Researcher: Which surface of the target, a RimJ/RimL family N-acetyltransferase, does this nanobody cover?

The target sequence is: MADITLRLWSEDDLWLLHRANTAEMTAHLNGPESDAEVADRHARYLRYVETGEARMFVIRHGTQEVGSIGYWSVRWREQDAFETGWFVLPEAQGQGIAGRAVGLLRDDISSQGGDSRPLVAFPETDNPASNAVCRRAGLQLVGTITASFRGADLTMNEWVLDGYERRGS

The starting nanobody is: EVQLVESGGGLVQPGRSLTLSCAASGFKFSFREEGWYRQAPGKQRELVAAINIMFAHYADSVKGRFTISRDNAKNSIYLQMNSLRPEDTALYYCARLEITTSNKPEIYWGQGTQVTVSS

Folding the sequences together gives this model.
Amino acid sequence: MADITLRLWSEDDLWLLHRANTAEMTAHLNGPESDAEVADRHARYLRYVETGEARMFVIRHGTQEVGSIGYWSVRWREQDAFETGWFVLPEAQGQGIAGRAVGLLRDDISSQGGDSRPLVAFPETDNPASNAVCRRAGLQLVGTITASFRGADLTMNEWVLDGYERRGS
Amino acid sequence: EVQLVESGGGLVQPGRSLTLSCAASGFKFSFREEGWYRQAPGKQRELVAAINIMFAHYADSVKGRFTISRDNAKNSIYLQMNSLRPEDTALYYCARLEITTSNKPEIYWGQGTQVTVSS
């Protein structure tokens, strides 16, 4: 059984964004990006890692790079939180990789001193795979939001992971 | 109080460039979705570009010519507009999507900055 590890995003990882940039994988994200948009996203990920604005990772399964996961600061329900997002390449799906990566992300958050902030995710309600990842990773469904942005209505579930100490009083 | 303030508009000739800026204040630091919209006289407001931590998205009419970017230290977003055309003439607004309270997202709008492209 191969281990799942996280490695910070680096200059050699542009290919991974291109591999994920398909109609199938972007169906819940308004479709594929252009080559220029993918290159810009890669450059942004590199900058975020350098400055600490976000922590963006490559997900490795054994020696294979199989996806990406990251987290960044947001305001959610009047509090500071971390939001996460991920993808796993089709050939690696169905093996619980995304859920295991979310677990490793919690370890990274703890190592960076962020335990007091909840971790949230907002998959669309009609994205069963992403919602199943949240459930298996131990996040709790606490609501649903609808926003009209980009000229479309987006309906998303609100999933949250609170640390043990955050509920103690 | 929450504010979005656009700047950088003006009158330019076709083929030239402009950079729009949008400064946000009254928000706590966060990476939420932000964007640029535009409205020409007699037309509906339309998306130009949007950005969040993972993605940037562009209207087809501006792809390859416009670039959205974000500077989190200044809590600002920018729109670099190259190869401007008369049909880019519009009032340009920045917008920010927040999830504030009770699962109700809010969209905050700036007052707009005019871009006019003419000979």

Modeller: It covers several strands and their neighbouring helices and loops, where aromatic side chains lie among charged ones, many of them arginines. Every structure and outcome here is a computed view of the interface, not a laboratory measurement. Numbering runs sequentially along each chain, without an antibody scheme. Each candidate is compared with the template, the best design so far.

Researcher: In CDR1, Arg32 forms a salt bridge with the target's Glu83. What does Arg32→Tyr do?

Modeller: It is predicted to be neutral, so the template stands. Tyrosine finds no steady partner, which suggests that this salt bridge is dispensable.

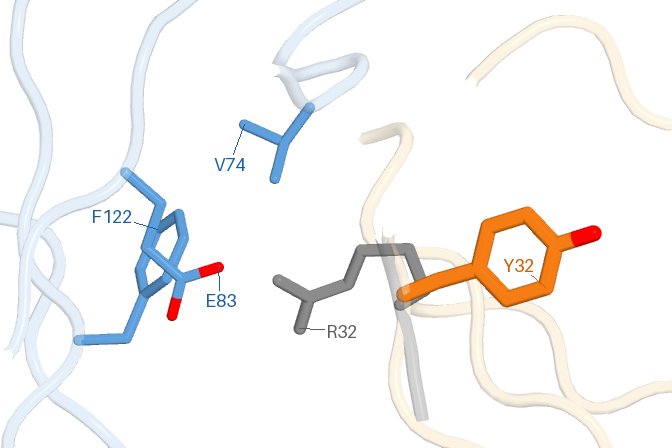
Arg32→Tyr, with the old side chain in gray, the new one in orange, and target residues Val74, Glu83 and Phe122 in blue. Each close-up shows one of several predicted models, with close polar atoms joined by dashes; the text goes by what most predictions agree on, which may be fewer bonds.

Researcher: Nearby, Phe29 rests against the target's Ser73. How about Phe29→Tyr?

Modeller: The prediction is again neutral, and the edit is not kept. Tyrosine lies against target Arg75 and hydrogen-bonds to Glu78, while the binder's Asn52 loses a backbone hydrogen bond to target Arg44. The gains and losses may cancel.

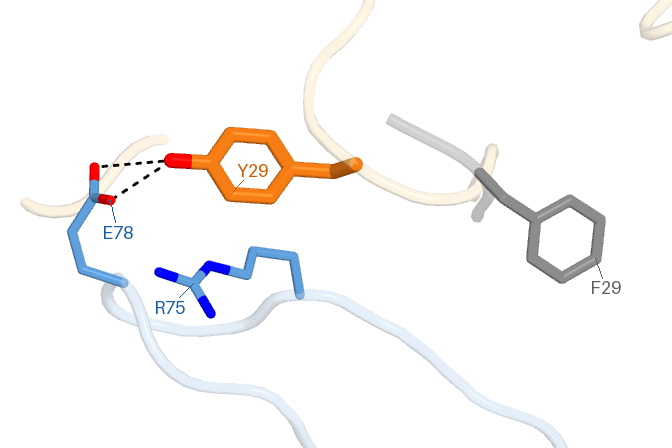
Phe29→Tyr beside target Arg75 and Glu78, with the old binder laid onto the new pose.

Researcher: Ile99 in CDR3 touches the target's Phe122 and Ile145. What happens with Ile99→Trp?

Modeller: This too is predicted to be neutral, leaving the template unchanged. Tryptophan keeps target Ile145 but exchanges Phe122 for Met156, so the extra bulk seems to shift the hydrophobic contact without improving it.

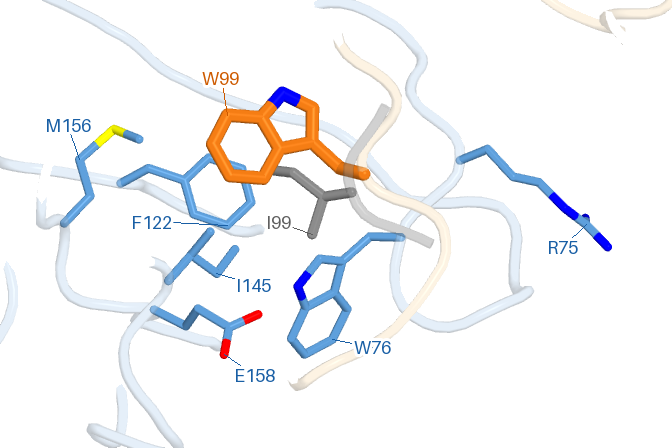
Ile99→Trp among target residues including Phe122, Ile145 and Met156.

Researcher: In CDR2, Met54 lies against target Trp72 and Gly85 and makes a backbone hydrogen bond to Arg41. And Met54→Asp?

Modeller: That is predicted to be strongly deleterious. The nanobody can no longer be placed reliably, so there are no new contacts to read. A plausible cause is the cost of burying a short, charged side chain where a flexible nonpolar one fits.

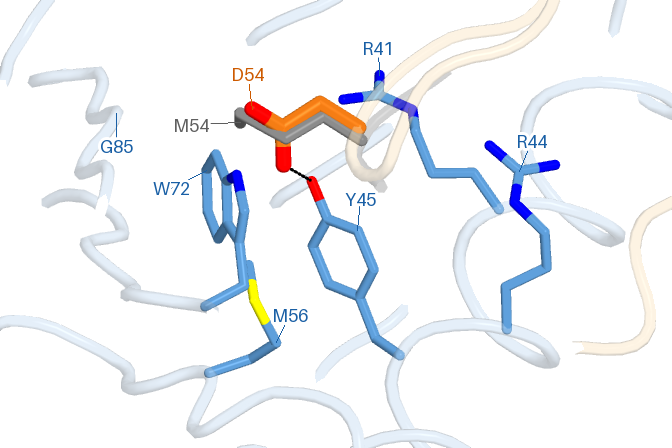
Met54→Asp with target residues including Arg41, Trp72 and Gly85.

Researcher: What about Ile99→Leu, at the position facing target Phe122 and Ile145?

Modeller: The edit is predicted to be beneficial, and this candidate becomes the template. Leucine keeps both partners. Elsewhere, the binder's His57 and Lys63 reach target Asn30 and its Glu33 settles against target Arg150, while its Pro105 leaves target Thr146. Leucine branches farther from the backbone than isoleucine, which may seat the loop better. Since tryptophan brings no gain, shape seems to matter more than size.

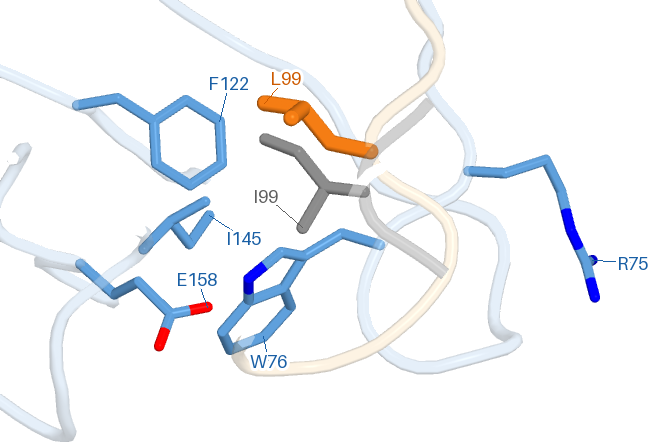
Ile99→Leu near target residues including Trp76, Phe122 and Ile145.

Researcher: Leu97, also in CDR3, contacts the target's Phe149. How does Leu97→Phe fare?

Modeller: It comes out neutral in the prediction, so leucine stays. The ring touches target Ala147 as well as Phe149, and the binder's His57 gains a hydrogen bond to target Asn30. Either hydrophobic side chain appears to serve this patch.

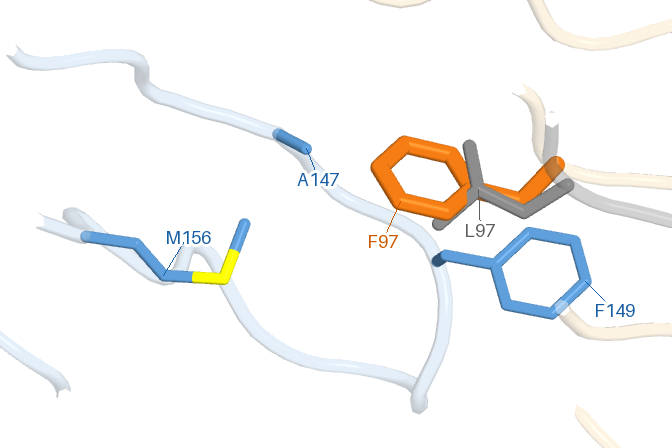
Leu97→Phe with target Ala147, Phe149 and Met156.

Researcher: Take Phe29→Arg together with Glu33→Tyr. In this template Phe29 only grazes target Glu53 and Ser73, while Glu33 lies against target Phe149 and Arg150, forming a salt bridge with the latter.

Modeller: The pair is predicted to be deleterious. Arg29 merely brushes target Val74 and Arg75, and Tyr33 hardly reaches target Met156. Losing the salt bridge is a likely cost, as is bringing a positive charge near Arg75, but the two edits cannot be separated.

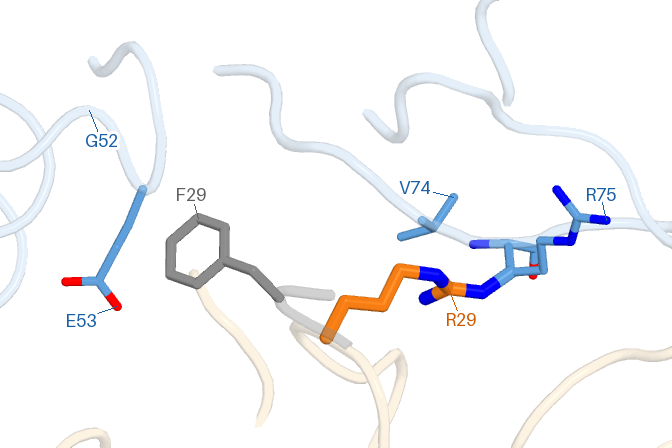
Phe29→Arg with target Gly52, Glu53, Val74 and Arg75.

Researcher: And Ser30→Arg with Asn103→Pro? Ser30 contacts target Val74, and Asn103 in CDR3 skims target Thr144 and Ile145.

Modeller: Together they are predicted to be beneficial, and both enter the template. The new side chains make only faint contact, Arg30 with target Glu53 and Pro103 around target Ile145 and Glu158. However, the binder's Thr100 now lies against target Arg75 and gains a backbone-to-backbone hydrogen bond with it, and the binder's Arg32 meets target Val74. Proline may stiffen CDR3 in a useful shape, though neither edit can be credited alone.

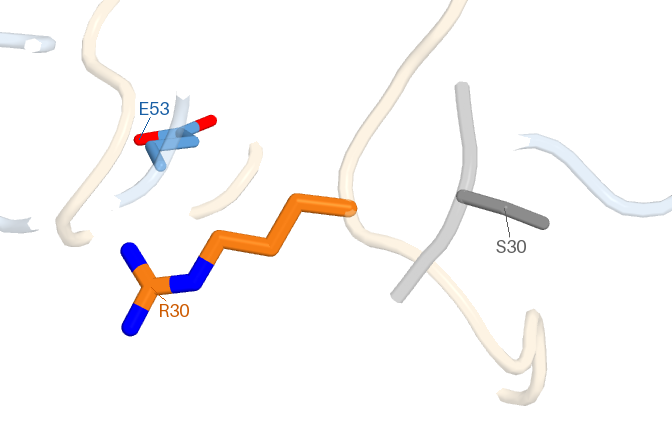
Ser30→Arg beside target Glu53, with the old binder laid onto the new pose.

Researcher: Phe55 in CDR2 leans on the target's Leu29 and Arg41. What follows from Phe55→Asn?

Modeller: A beneficial effect is predicted, and the edit is carried forward. Asparagine keeps the Leu29 contact and hydrogen-bonds to Arg41. A small polar amide probably suits that charged neighbour better than a large nonpolar ring does.

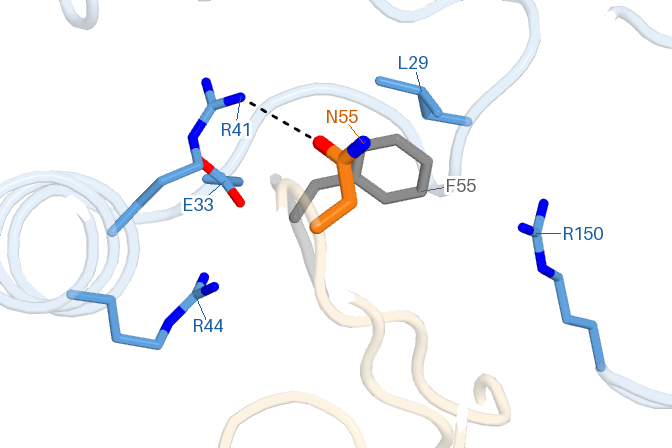
Phe55→Asn among target residues including Leu29, Arg41 and Arg44.

Researcher: Ile53 touches target Tyr48 and Trp72, with backbone hydrogen bonds to Arg44 and Tyr48. What does Ile53→Pro do?

Modeller: It is predicted to be deleterious. Proline retains the Trp72 contact and the hydrogen bond to Tyr48, but loses the packing against Tyr48 and the bond to Arg44. Its ring restricts the backbone and reaches less far, which may spoil the fit of CDR2 against this helix.

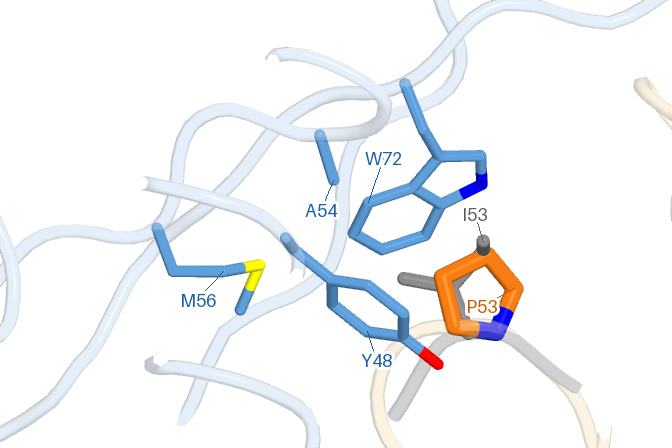
Ile53→Pro with target Tyr48, Ala54, Met56 and Trp72.

Researcher: Ile107 in CDR3 sits against the target's Phe149. How about Ile107→Met?

Modeller: Methionine there is predicted to be deleterious. It holds no steady contact with the target, and the binder's Lys28 also loses its salt bridge to target Asp80. The compact, branched isoleucine may support the Phe149 ring better than a flexible chain can.

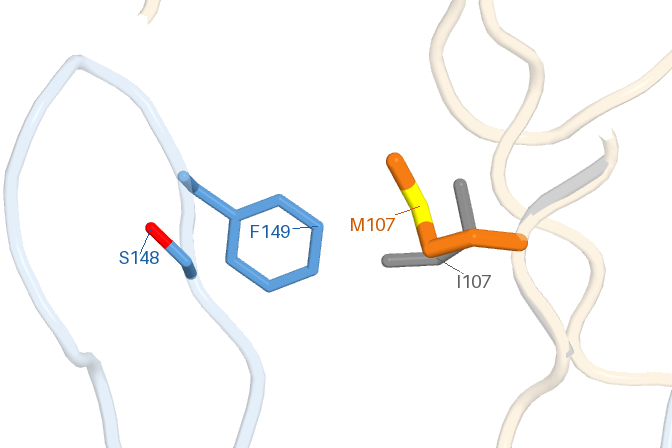
Ile107→Met beside target Ser148 and Phe149.

Researcher: Asn52 in CDR2 has only glancing contact with target Arg44, Tyr48 and Arg150. What about Asn52→Ser?

Modeller: The predicted effect is deleterious. Serine still grazes Arg44 and Tyr48, while over in CDR1, Lys28 loses target Asp80 and Phe29 loses target Ser73 and Val74. The local contacts do not explain the result, though asparagine might help shape its own loop.

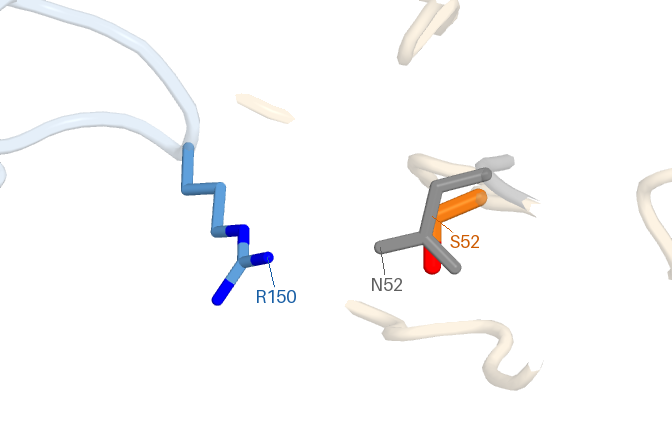
Asn52→Ser with target Arg150.

Researcher: Consider Phe31→Ile with Leu99→Ile. Phe31 in CDR1 lightly brushes target Tyr48 and Ser73. Leu99 contacts target Phe122 and Ile145, and its backbone pairs with that of target Arg77.

Modeller: This candidate is predicted to be strongly deleterious, and no dependable binding arrangement emerges. Restoring isoleucine undoes an earlier gain, but earlier designs with Ile99 do have a defined interface. Loss of the Phe31 ring may therefore contribute, although that edit is not isolated.

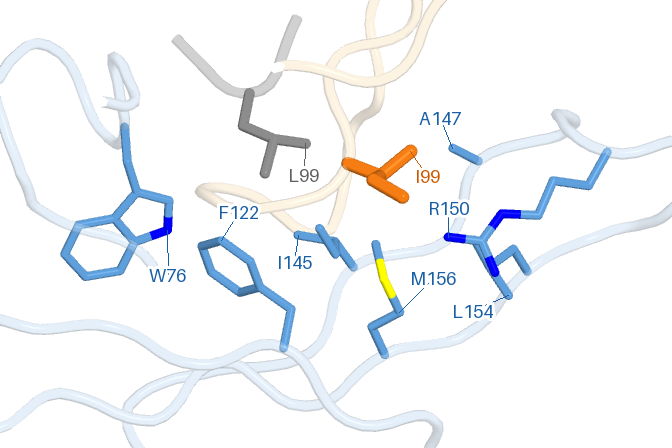
Leu99→Ile near target residues including Phe122 and Ile145, with the variant laid onto the earlier design's pose.

Researcher: What if Phe31→Lys, at that same lightly touching position, comes with Thr100→Ile? Thr100 makes backbone-to-backbone hydrogen bonds with target Arg75, Arg77 and Glu78, and rests against Arg75 and Glu78.

Modeller: The prediction is strongly deleterious. Ile100 preserves all those contacts, whereas Lys31 has no stable partner, and the binder's Lys28 and Phe29 lose target Asp80 and Ser73, respectively. Phe31 may help organize CDR1, which would fit both of its replacements, but a cost from Ile100 cannot be excluded.

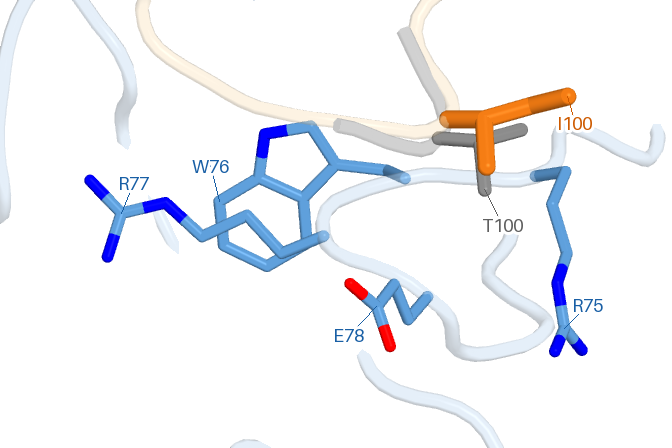
Thr100→Ile alongside target Arg75, Trp76, Arg77 and Glu78.

Researcher: How do Lys28→Thr and Glu33→Arg fare together? Lys28 pairs with target Asp80 while sitting near the like-charged Arg75. Glu33 touches target Phe149 and pairs with Arg150.

Modeller: They are predicted to be strongly deleterious. Thr28 makes no lasting contact, and Arg33 instead forms a salt bridge with target Glu83 and touches Met156. The new bridge apparently fails to make up for the original ones, and a positive charge near Arg150 may add repulsion. Each edit's share is unresolved.

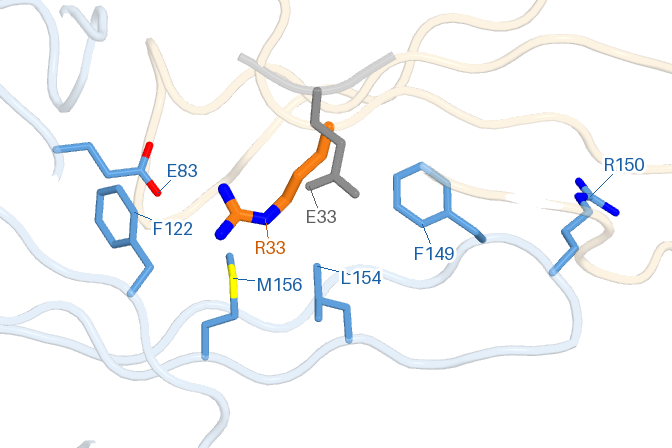
Glu33→Arg among target residues including Glu83, Phe149, Arg150 and Met156.

Researcher: And Phe29→Asn with Met54→Leu? Phe29 now lies across target Ser73, Val74, Arg75 and Asp80, while Met54 nestles among target Tyr45, Met56, Trp72, Gly85 and Trp86.

Modeller: That combination is predicted to be strongly deleterious, leaving the nanobody's placement uncertain. Asparagine gives up a broad aromatic surface, and branched leucine may fit poorly in a pocket that accepts slender methionine. Either or both could be responsible.

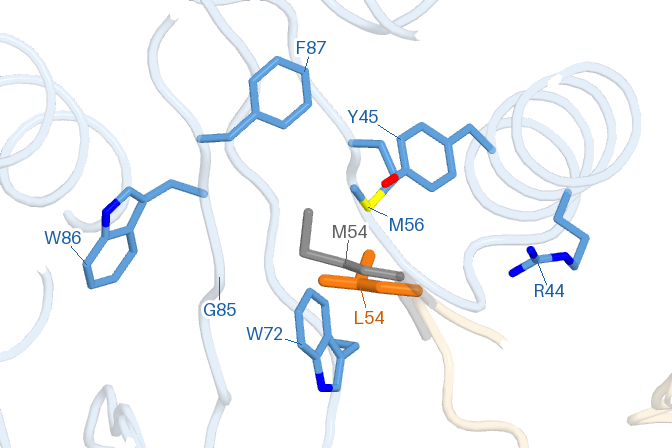
Met54→Leu with target residues including Tyr45, Met56, Trp72 and Trp86.

Researcher: What about Met54→Glu in that pocket, combined with Leu99→Ile against target Phe122 and Ile145?

Modeller: A strongly deleterious effect is predicted, with no trustworthy pose to inspect. The result echoes aspartate at position 54 and suggests that the pocket disfavors a buried negative charge, although reverting Leu99 probably costs something too.

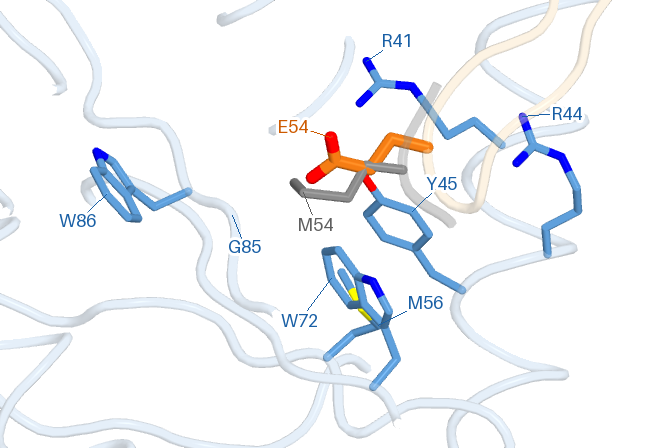
Met54→Glu with target residues including Tyr45, Met56, Trp72 and Gly85.

Researcher: Which design ranks highest overall?

Modeller: The template carrying Ser30→Arg, Phe55→Asn, Ile99→Leu and Asn103→Pro. Together these edits are predicted to be strongly beneficial relative to the start, and the interface is modelled with confidence.

Its sequence is: EVQLVESGGGLVQPGRSLTLSCAASGFKFRFREEGWYRQAPGKQRELVAAINIMNAHYADSVKGRFTISRDNAKNSIYLQMNSLRPEDTALYYCARLELTTSPKPEIYWGQGTQVTVSS

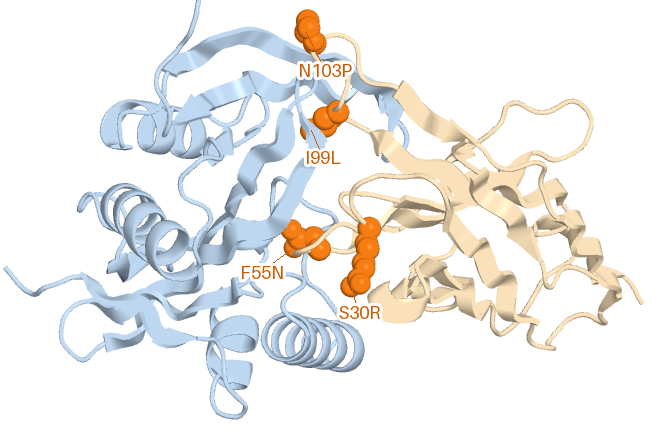
The whole final complex, with the target in pale blue, the binder in pale orange, and side chains that differ from the start as orange spheres.

Researcher: So what does this target want from a binder?

Modeller: In CDR2, the predictions favor a slender, nonpolar Met54 in the pocket by target Trp72, a branched Ile53 against target Tyr48, and a polar Asn55 beside target Arg41, with Asn52 retained. In CDR3, they favor Leu99 against target Phe122 and Ile145, backbone pairing through position 100, and hydrophobic cover for target Phe149 from Ile107 and either leucine or phenylalanine at 97.

Support for an acidic Glu33 opposite target Arg150, aromatic rings at binder positions 29 and 31, and the binder's Lys28, Arg30 and Pro103 is less direct, because it rests mainly on paired edits. Position 32 tolerates tyrosine, and tryptophan at 99 adds nothing. The predictions argue against an acid at 54 most clearly, and also against serine at 52, proline at 53 and methionine at 107.